Nanobody substitutions against a DUF4031 domain-containing protein

The target is a DUF4031 domain-containing protein from Pseudomonadota: MTVYVDDMRAQVGPHVLCHMIADTEAELHAMADAIGQPRHRYQGDHYDISWAQRARAVALGAMEITMRQAGSMHSRRKQLGFLGSPHDAVQWLRAHVASTRGRM

The starting nanobody, numbered sequentially along its chain: QVQLVESGGALVQPGGSLRLSCAASGFTVSSYVMRWYRQAPGKEREWVATIFRLINTGAYEDSVKGRFTISRDDARNTVYLQMNSLKPEDTAVYYCAKEDTNPATGEPYYSWGQGTQVTVSS

Co-folded model of the target and the binder:
């Protein structure tokens, strides 16, 4: 089980943000506390964090993933209940989309 | 060569305390995220606690939060699980785990210890 940070660069005011997700909610909140992200910023399934906070998270053990991987893992959790490996996430999503379009 | 050896498991009465140790060799524990898991008879192995790299911040499964504390001693290269207010449902084999990443694929894999038995019974 692991905490993940993606490589999104979303400009929001003076900050550039990316996503932080995790296999367990407990690990997600513990990492957020460790990097100074307050609990009220929790989005129900992730945090949006600055690139400075991202660097801190990686130093503490978070795994770096791409934005496409994070999005695919988010979709997988919605469908199956778990994030799974970043390695196969994009391929899983493409197969899932093809399967759902074939059901007409 | 990565090696993890758990110890400290025992038979204790409800309400008792134990400290489990995970002595590591072949790597530096503070450089890795380290975890405790447990497996009760007839059940799947379940996550118990995590300690992040470099700092003593821990995360805990809900049923153990407030009773269990994960820590490490960098000088002894050892991870601990302090278990207080033990309950019969804490009866399990406890495993220390190190998460690695396959450098070719990016996929995680785990190194496990042999486990130590904790039994909480009257």
């Amino acid at each position: 089980m692991t905490v993940y940070v993606d490589d999104m660069r979303a400009q929001v005011g003076p900050h550039v943000l990316c996503h932080m997700i995790a296999d367990t909610e407990a690990e997600l909140h513990a990492m957020a506390d460790a990097i100074g992200q307050p609990r009220h910023r929790y989005q129900g399934d992730h945090y949006d964090i600055s690139w400075a906070q991202r660097a801190r998270a990686v130093a503490l053990g978070a795994m770096e993933i791409t934005m496409r991987q994070a999005g695919s893992m988010h979709s997988r959790r919605k469908q199956l209940g778990f994030l799974g490996s970043p390695h196969d996430a994009v391929q899983w999503l493409r197969a899932h989309v093809a399967s759902t379009r074939g059901r007409m | 060569q990565v090696q993890l050896v758990e110890s400290g498991g025992a038979l204790v009465q409800p309400g008792g305390s134990l400290r489990l140790s995970c002595a590591a060799s072949g790597f530096t524990v503070s450089s890795y995220v380290m975890r405790w898991y447990r497996q009760a008879p007839g059940k799947e192995r379940e996550w118990v606690a995590t300690i992040f790299r470099l700092i003593n911040t821990g995360a805990y499964e809900d049923s153990v939060k407030g009773r269990f504390t994960i820590s490490r001693d960098d000088a002894r290269n050892t991870v601990y699980l302090q278990m207080n207010s033990l309950k019969p449902e804490d009866t399990a084999v406890y495993y220390c785990a190190k998460e690695d990443t396959n450098p070719a694929t990016g996929e995680p894999y785990y190194s496990w210890g042999q486990g130590t038995q904790v039994t909480v019974s009257s």

All structures and binding effects described here are computed predictions, not laboratory measurements.

1. The first candidate makes R35S and Y110F in the starting design. Binder Arg35 in CDR1 forms a salt bridge with target Glu27 and lies against target Met1, whose backbone hydrogen-bonds to both Arg35 and CDR3 Tyr110. It seems from the prediction that this variant binds far less strongly than the start, which remains the current lead. It cannot be placed reliably on the target, plausibly because the salt bridge and the hydrogen bonds go together.

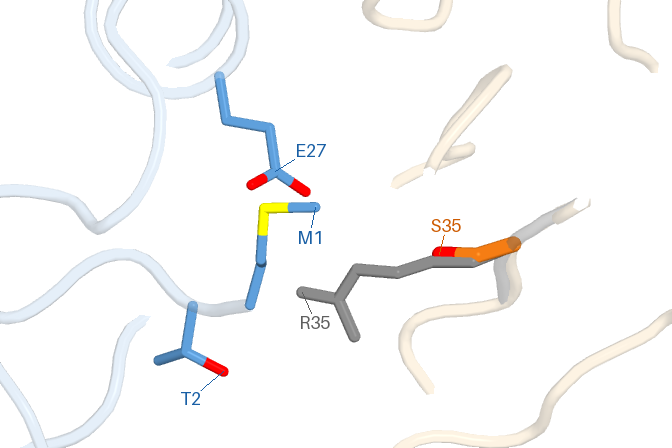
R35S overlaid on the starting pose near target Met1 and Glu27, with the old side chain gray, the new one orange and target residues blue. Only one of the repeated predictions is pictured each time, with dashes for its possible hydrogen bonds; the description keeps to bonds found in a majority of the models.

2. R35Y changes the same arginine, while F52L replaces a CDR2 ring resting on target Ala30, Met31 and Leu60. Here is the call for this pair: predicted binding is sharply down. No dependable binding geometry emerges. Tyrosine lacks the charge to pair with target Glu27, and leucine may underfill the hydrophobic patch; either could be responsible.

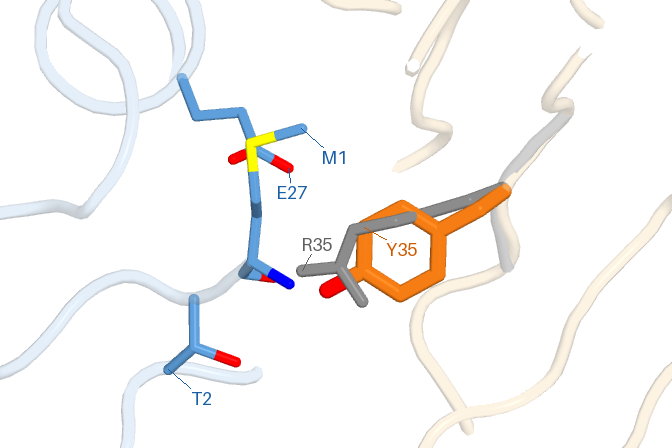
R35Y overlaid on the starting pose beside target Met1, Thr2 and Glu27.

3. F52L now comes with R53L. Binder Arg53 in CDR2 hydrogen-bonds to the backbone of target Val58 and Ala59, lies along Leu60 and Gly61, and pairs its own backbone with that of Leu60. In terms of modelled binding, these substitutions make the binder far inferior to the current lead. Its position is uncertain, suggesting that hydrophobicity alone cannot replace the ring's shape and the arginine's polar reach.

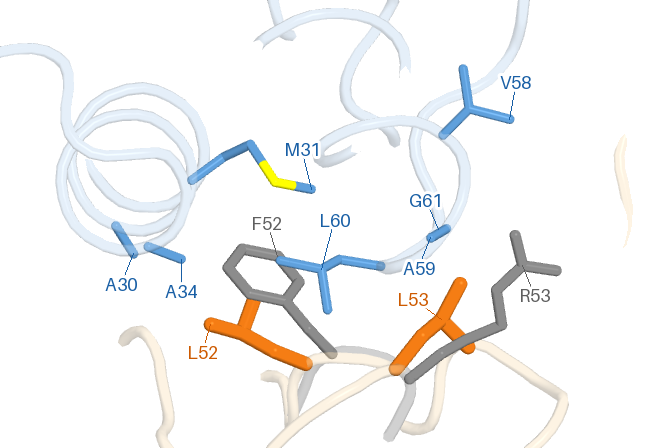
F52L and R53L superimposed on the starting pose near target Ala30, Met31 and Val58 to Gly61.

4. T57F and G58F put rings into CDR2, where Thr57 grazes target Ala30 and Ala34, and Gly58 just reaches target Ala30. The predicted outcome is a large loss of affinity. There is no trustworthy complex to inspect, but the phenylalanines may be too bulky so close to the target helix.

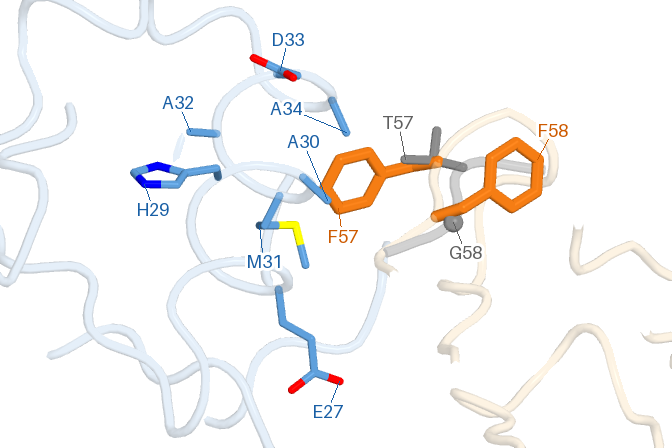
T57F and G58F overlaid on the starting pose beside target Ala30, Asp33 and Ala34.

5. R35H alters the salt-bridge partner of target Glu27, and L54V shortens a CDR2 leucine that brushes target Ala59 and Leu60. In this variant, the computed association is much weaker than in the current lead. The binder finds no convincing placement. Histidine is shorter than arginine and mostly neutral, so, like serine and tyrosine, it probably cannot sustain the salt bridge, although L54V may contribute.

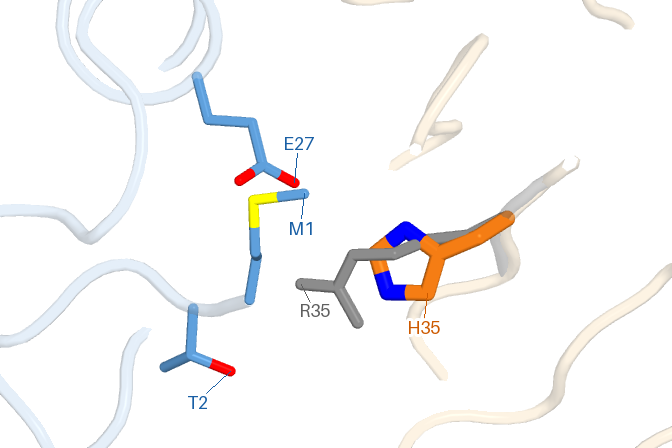
R35H superimposed on the starting pose near target Met1, Thr2 and Glu27.

6. T101K and Y109V both fall in CDR3, where Thr101 skims target Met63 and Tyr109 has no lasting target contact. With this pair, binding rises, per the model. Lys101 settles against target Met63, as does binder Glu99, while Val109 still makes no steady contact. Lysine's long hydrocarbon stem may suit the methionine, though Val109 could help indirectly by reshaping the loop. Both substitutions are carried forward in the current lead.

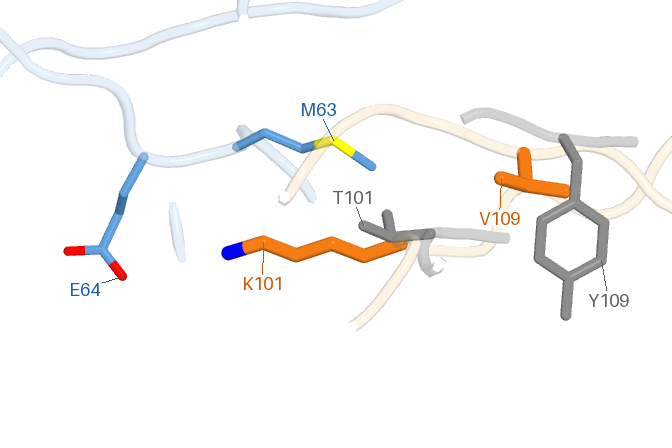
T101K and Y109V with target Met63 and Glu64.

7. T105Q replaces a CDR3 threonine resting on target His87, and Y110F removes the hydroxyl that bonds to the backbone of target Met1. This variant seems, as modelled, to bind about as strongly as the current lead, which is kept. Gln105 only grazes His87, Phe110 only brushes target Met1 and Thr2, and binder Glu99 leaves target Met63. The lost contacts appear dispensable here, making R35S the likelier cause of the loss in candidate 1.

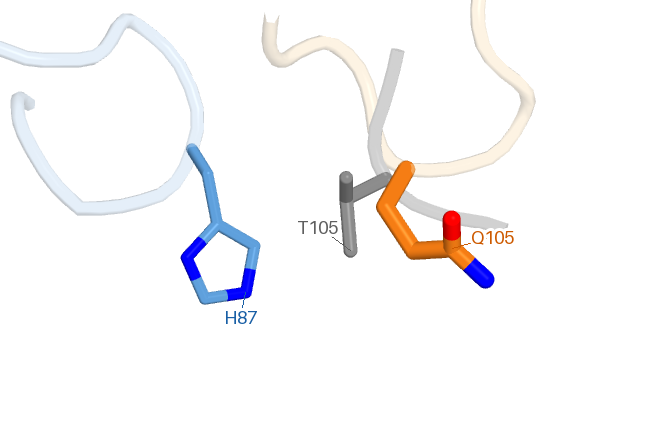
T105Q beside target His87.

8. Next come R53M and E99Q. In the current lead, Arg53 bonds to the backbone of target Val58 and covers Leu60 and Gly61, while CDR3 Glu99 hydrogen-bonds to target Thr2 and leans on Met63. The call is that predicted binding is down. Met53 keeps the packing and the backbone pairing with Leu60 but loses the Val58 bond; Gln99 keeps Thr2 but loses Met63. Methionine apparently mimics arginine's stem without its polar tip, though either substitution could account for the decline.

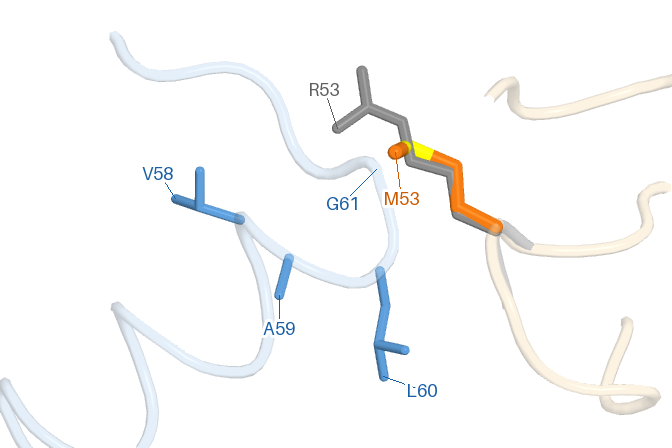
R53M beside target Val58, Ala59, Leu60 and Gly61.

9. F52Y and L54F enlarge two CDR2 residues. Phe52 now sits among target Val3, Glu27, Ala30, Met31 and Leu60, while Leu54 lightly contacts target Ala59 and Leu60. For binding the target, the pair is expected to make the binder far inferior to the current lead. Tyr52 hydrogen-bonds to the Glu27 backbone but gives up Val3 and Leu60, Phe54 only skims target Ala59, and binder Glu99 loses target Met63. Accommodating the hydroxyl may pull the ring out of its hydrophobic seat.

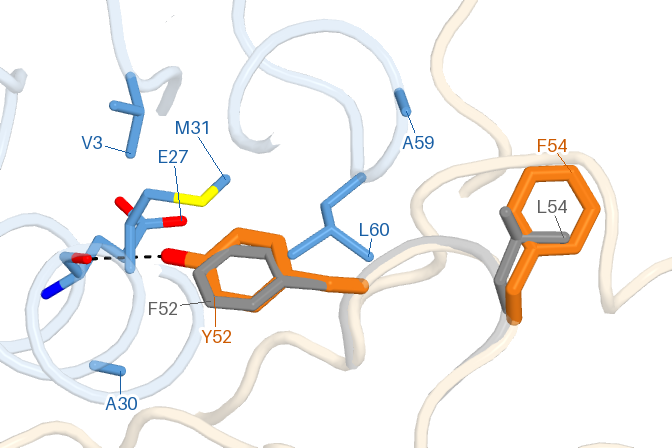
F52Y and L54F with target Val3, Glu27, Ala30, Met31, Ala59 and Leu60.

10. R53S shortens the arginine lying along target Val58 to Gly61. A59N enlarges the binder's own Ala59, a CDR2 residue set against target Ala26 and Glu27. The predicted outcome is a steep loss of affinity, with no reliable bound arrangement. Serine probably sacrifices the arginine's packing, and asparagine may crowd the target helix.

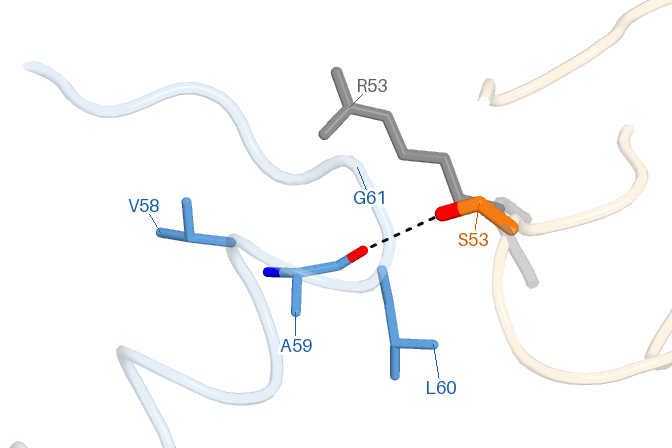
R53S near target Val58, Ala59, Leu60 and Gly61.

11. G58A adds a methyl where CDR2 just reaches target Ala30. E107D shortens a CDR3 glutamate that hydrogen-bonds to target Ser85 and rests against Ser85 and His87. In this variant, the modelled association is stronger than in the current lead. Asp107 keeps those contacts and adds a hydrogen bond to the His87 backbone. Ala58 still only grazes Ala30, but binder Thr57 now meets target Ala34. The shorter acid may fit the target better, or alanine may steady CDR2. Both substitutions join the current lead.

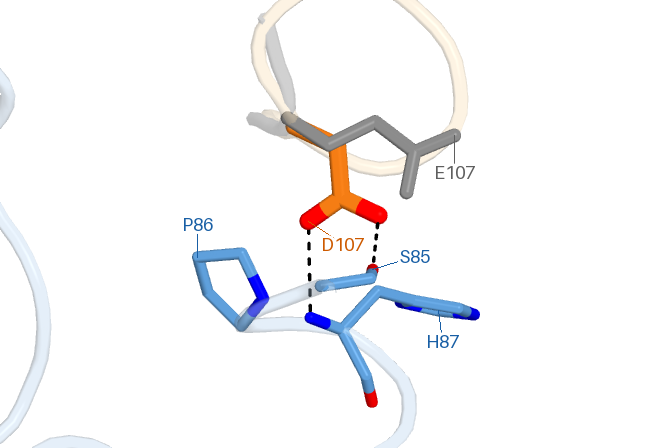
E107D with target Ser85, Pro86 and His87.

12. R53S returns alongside T105G. In the current lead, Arg53 bonds to the backbone of target Val58 and Ala59 and covers Leu60 and Gly61, while Thr105 leans on target His87. It seems from the model that this variant binds far less strongly. Ser53 bonds to the backbone of target Ala59 and Leu60 but loses Val58 and the packing, and Gly105 hardly reaches His87. Binder Leu54 gains contact with Leu60, while binder Pro108 leaves target Met63. The remaining hydrogen bonds probably cannot make up for the lost side-chain surface.

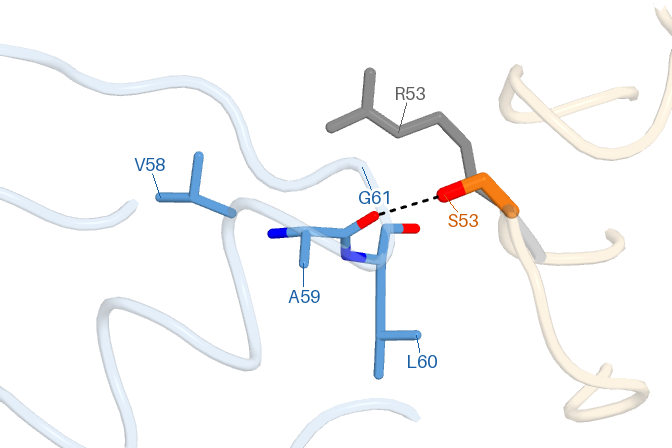
R53S beside target Val58 to Gly61.

13. T50R replaces a CDR2 threonine that touches and hydrogen-bonds to target Glu27, and E99V replaces the glutamate that does the same with target Thr2. Here the call is that computed binding is far down. The complex is too uncertain to yield contacts. Arginine's charge suits Glu27, but it may not fit where binder Arg35 already serves that acid, and a valine side chain cannot hydrogen-bond to Thr2.

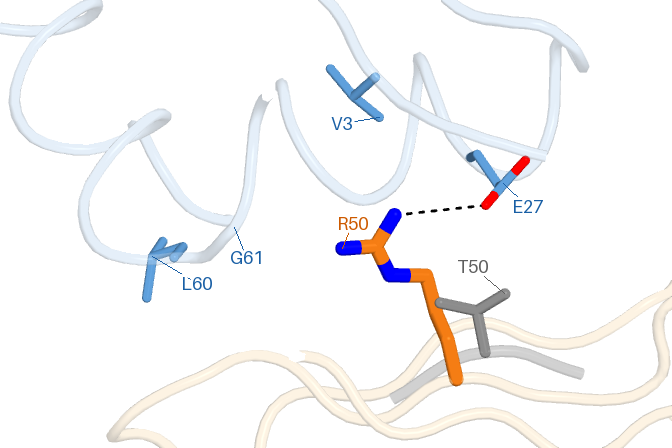
T50R with target Val3, Glu27, Leu60 and Gly61.

14. F52H and R53V change the ring seated by target Met31 and Leu60 and the arginine along the adjoining target backbone. In terms of predicted binding, they leave the binder far inferior to the current lead. No credible placement results. Histidine is probably too polar for this patch and valine too short to reach the backbone, though their effects cannot be separated.

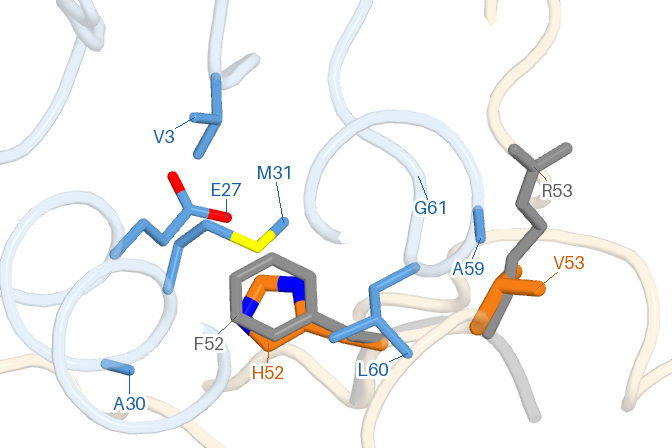
F52H and R53V overlaid on the current lead's pose near target Val3, Met31, Leu60 and Gly61.

15. V33E puts an acid where CDR1 Val33 rests on target Gly61, and K101L replaces a lysine that now only brushes target Met63. The predicted outcome is a large loss of affinity, and the binding geometry is unresolved. Burying a carboxylate against a glycine, with no countercharge, is a plausible cause, but K101L is not ruled out.

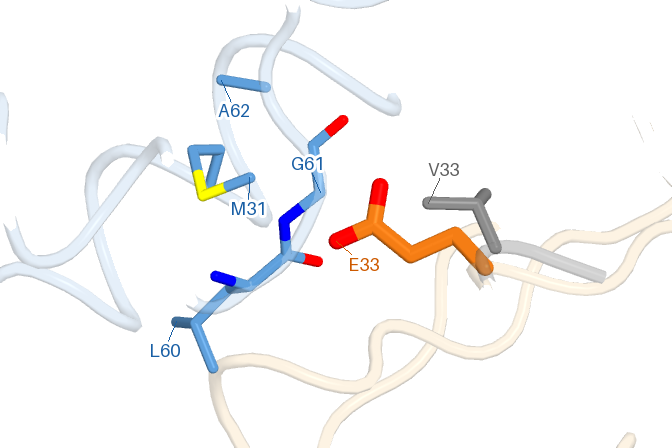
V33E superimposed on the current lead's pose near target Met31, Leu60, Gly61 and Ala62.

16. F52Y is paired with L54R, changing the ring in the target's hydrophobic patch and the leucine at the edge of target Ala59 and Leu60. In this variant, the expected association is much weaker than in the current lead. Tyr52 retains target Val3, Ala30 and Met31, but again bonds to the Glu27 backbone and loses Leu60; Arg54 merely skims target Ala59. The resemblance to candidate 9 suggests that the hydroxyl is costly, although both candidates also remove Leu54.

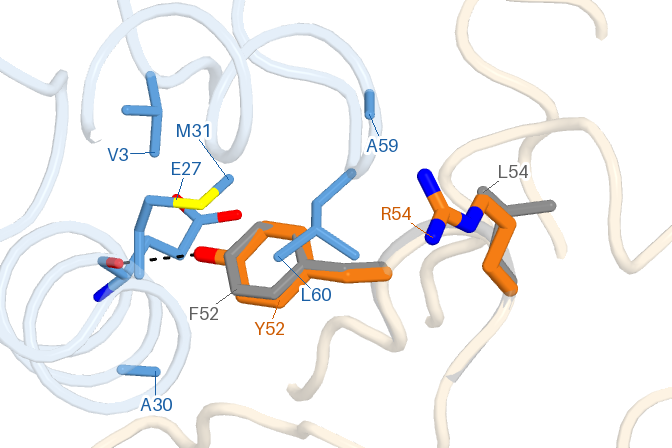
F52Y and L54R with target Val3, Glu27, Ala30, Met31, Ala59 and Leu60.

17. F52M swaps the same ring for a flexible chain, and G106S alters a CDR3 glycine in slight contact with target Met63. With these substitutions, binding drops, per the model. Met52 keeps target Ala30, Met31 and Leu60 and adds Ala34, but loses Val3 and Glu27. Ser106 bonds to the backbone of target Glu64 and meets Pro86, and binder Asp107 gains a hydrogen bond to target His87. These additions may fail to offset losing the ring, or the loop may need glycine's flexibility.

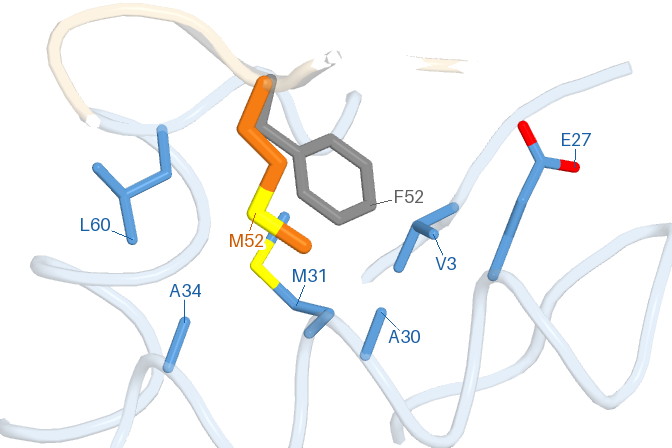
F52M among target Val3, Glu27, Ala30, Met31, Ala34 and Leu60.

18. R35Y removes the arginine holding target Met1 and Glu27, and G106M enlarges the glycine near target Met63. As predicted, this variant seems to bind far less strongly than the current lead, and it has no well-defined position on the target. Loss of the salt bridge would fit every Arg35 variant, though methionine may also distort CDR3.

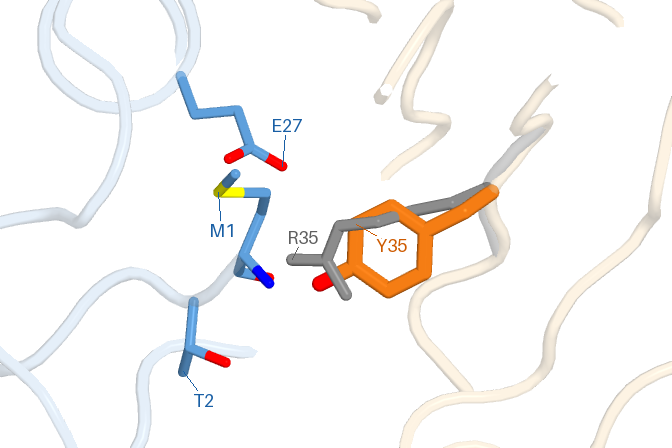
R35Y overlaid on the current lead's pose near target Met1, Thr2 and Glu27.

The best design is candidate 11, which carries G58A, T101K, E107D and Y109V and is predicted to bind far better than the start, with a confidently modelled interface.

Its sequence is: QVQLVESGGALVQPGGSLRLSCAASGFTVSSYVMRWYRQAPGKEREWVATIFRLINTAAYEDSVKGRFTISRDDARNTVYLQMNSLKPEDTAVYYCAKEDKNPATGDPVYSWGQGTQVTVSS

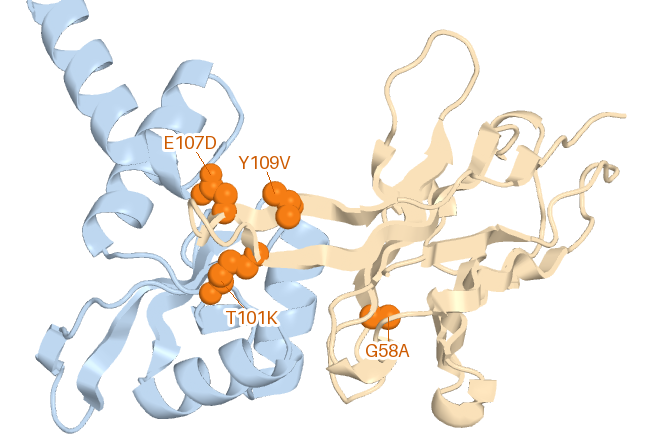
The final complex, with the target pale blue, the binder pale orange and side chains that differ from the start as orange spheres.

The predictions favor preserving the core of the interface, with the caveat that all substitutions come in pairs, so individual roles are inferred. Binder position 35 favors arginine, which engages target Met1 and Glu27, supported by a small hydrogen-bonding threonine at 50. Position 52 favors a nonpolar aromatic ring among target Val3, Ala30, Met31 and Leu60. Position 53 favors arginine, whose stem packs while its tip bonds to the target backbone. Framework Trp47, never varied, covers target Met1, Thr24, Ala26 and Glu27.

The predicted gains lie around this core: binder Asp107 near target Ser85 and His87 together with Ala58, and binder Lys101 near target Met63 together with Val109. The predictions disfavor neutral replacements for binder Arg35, polar or smaller side chains at 52, short ones at 53, an acid at 33, and bulk at 50 or 57 to 59. They also argue against accepting a new hydrogen bond at the cost of established hydrophobic packing.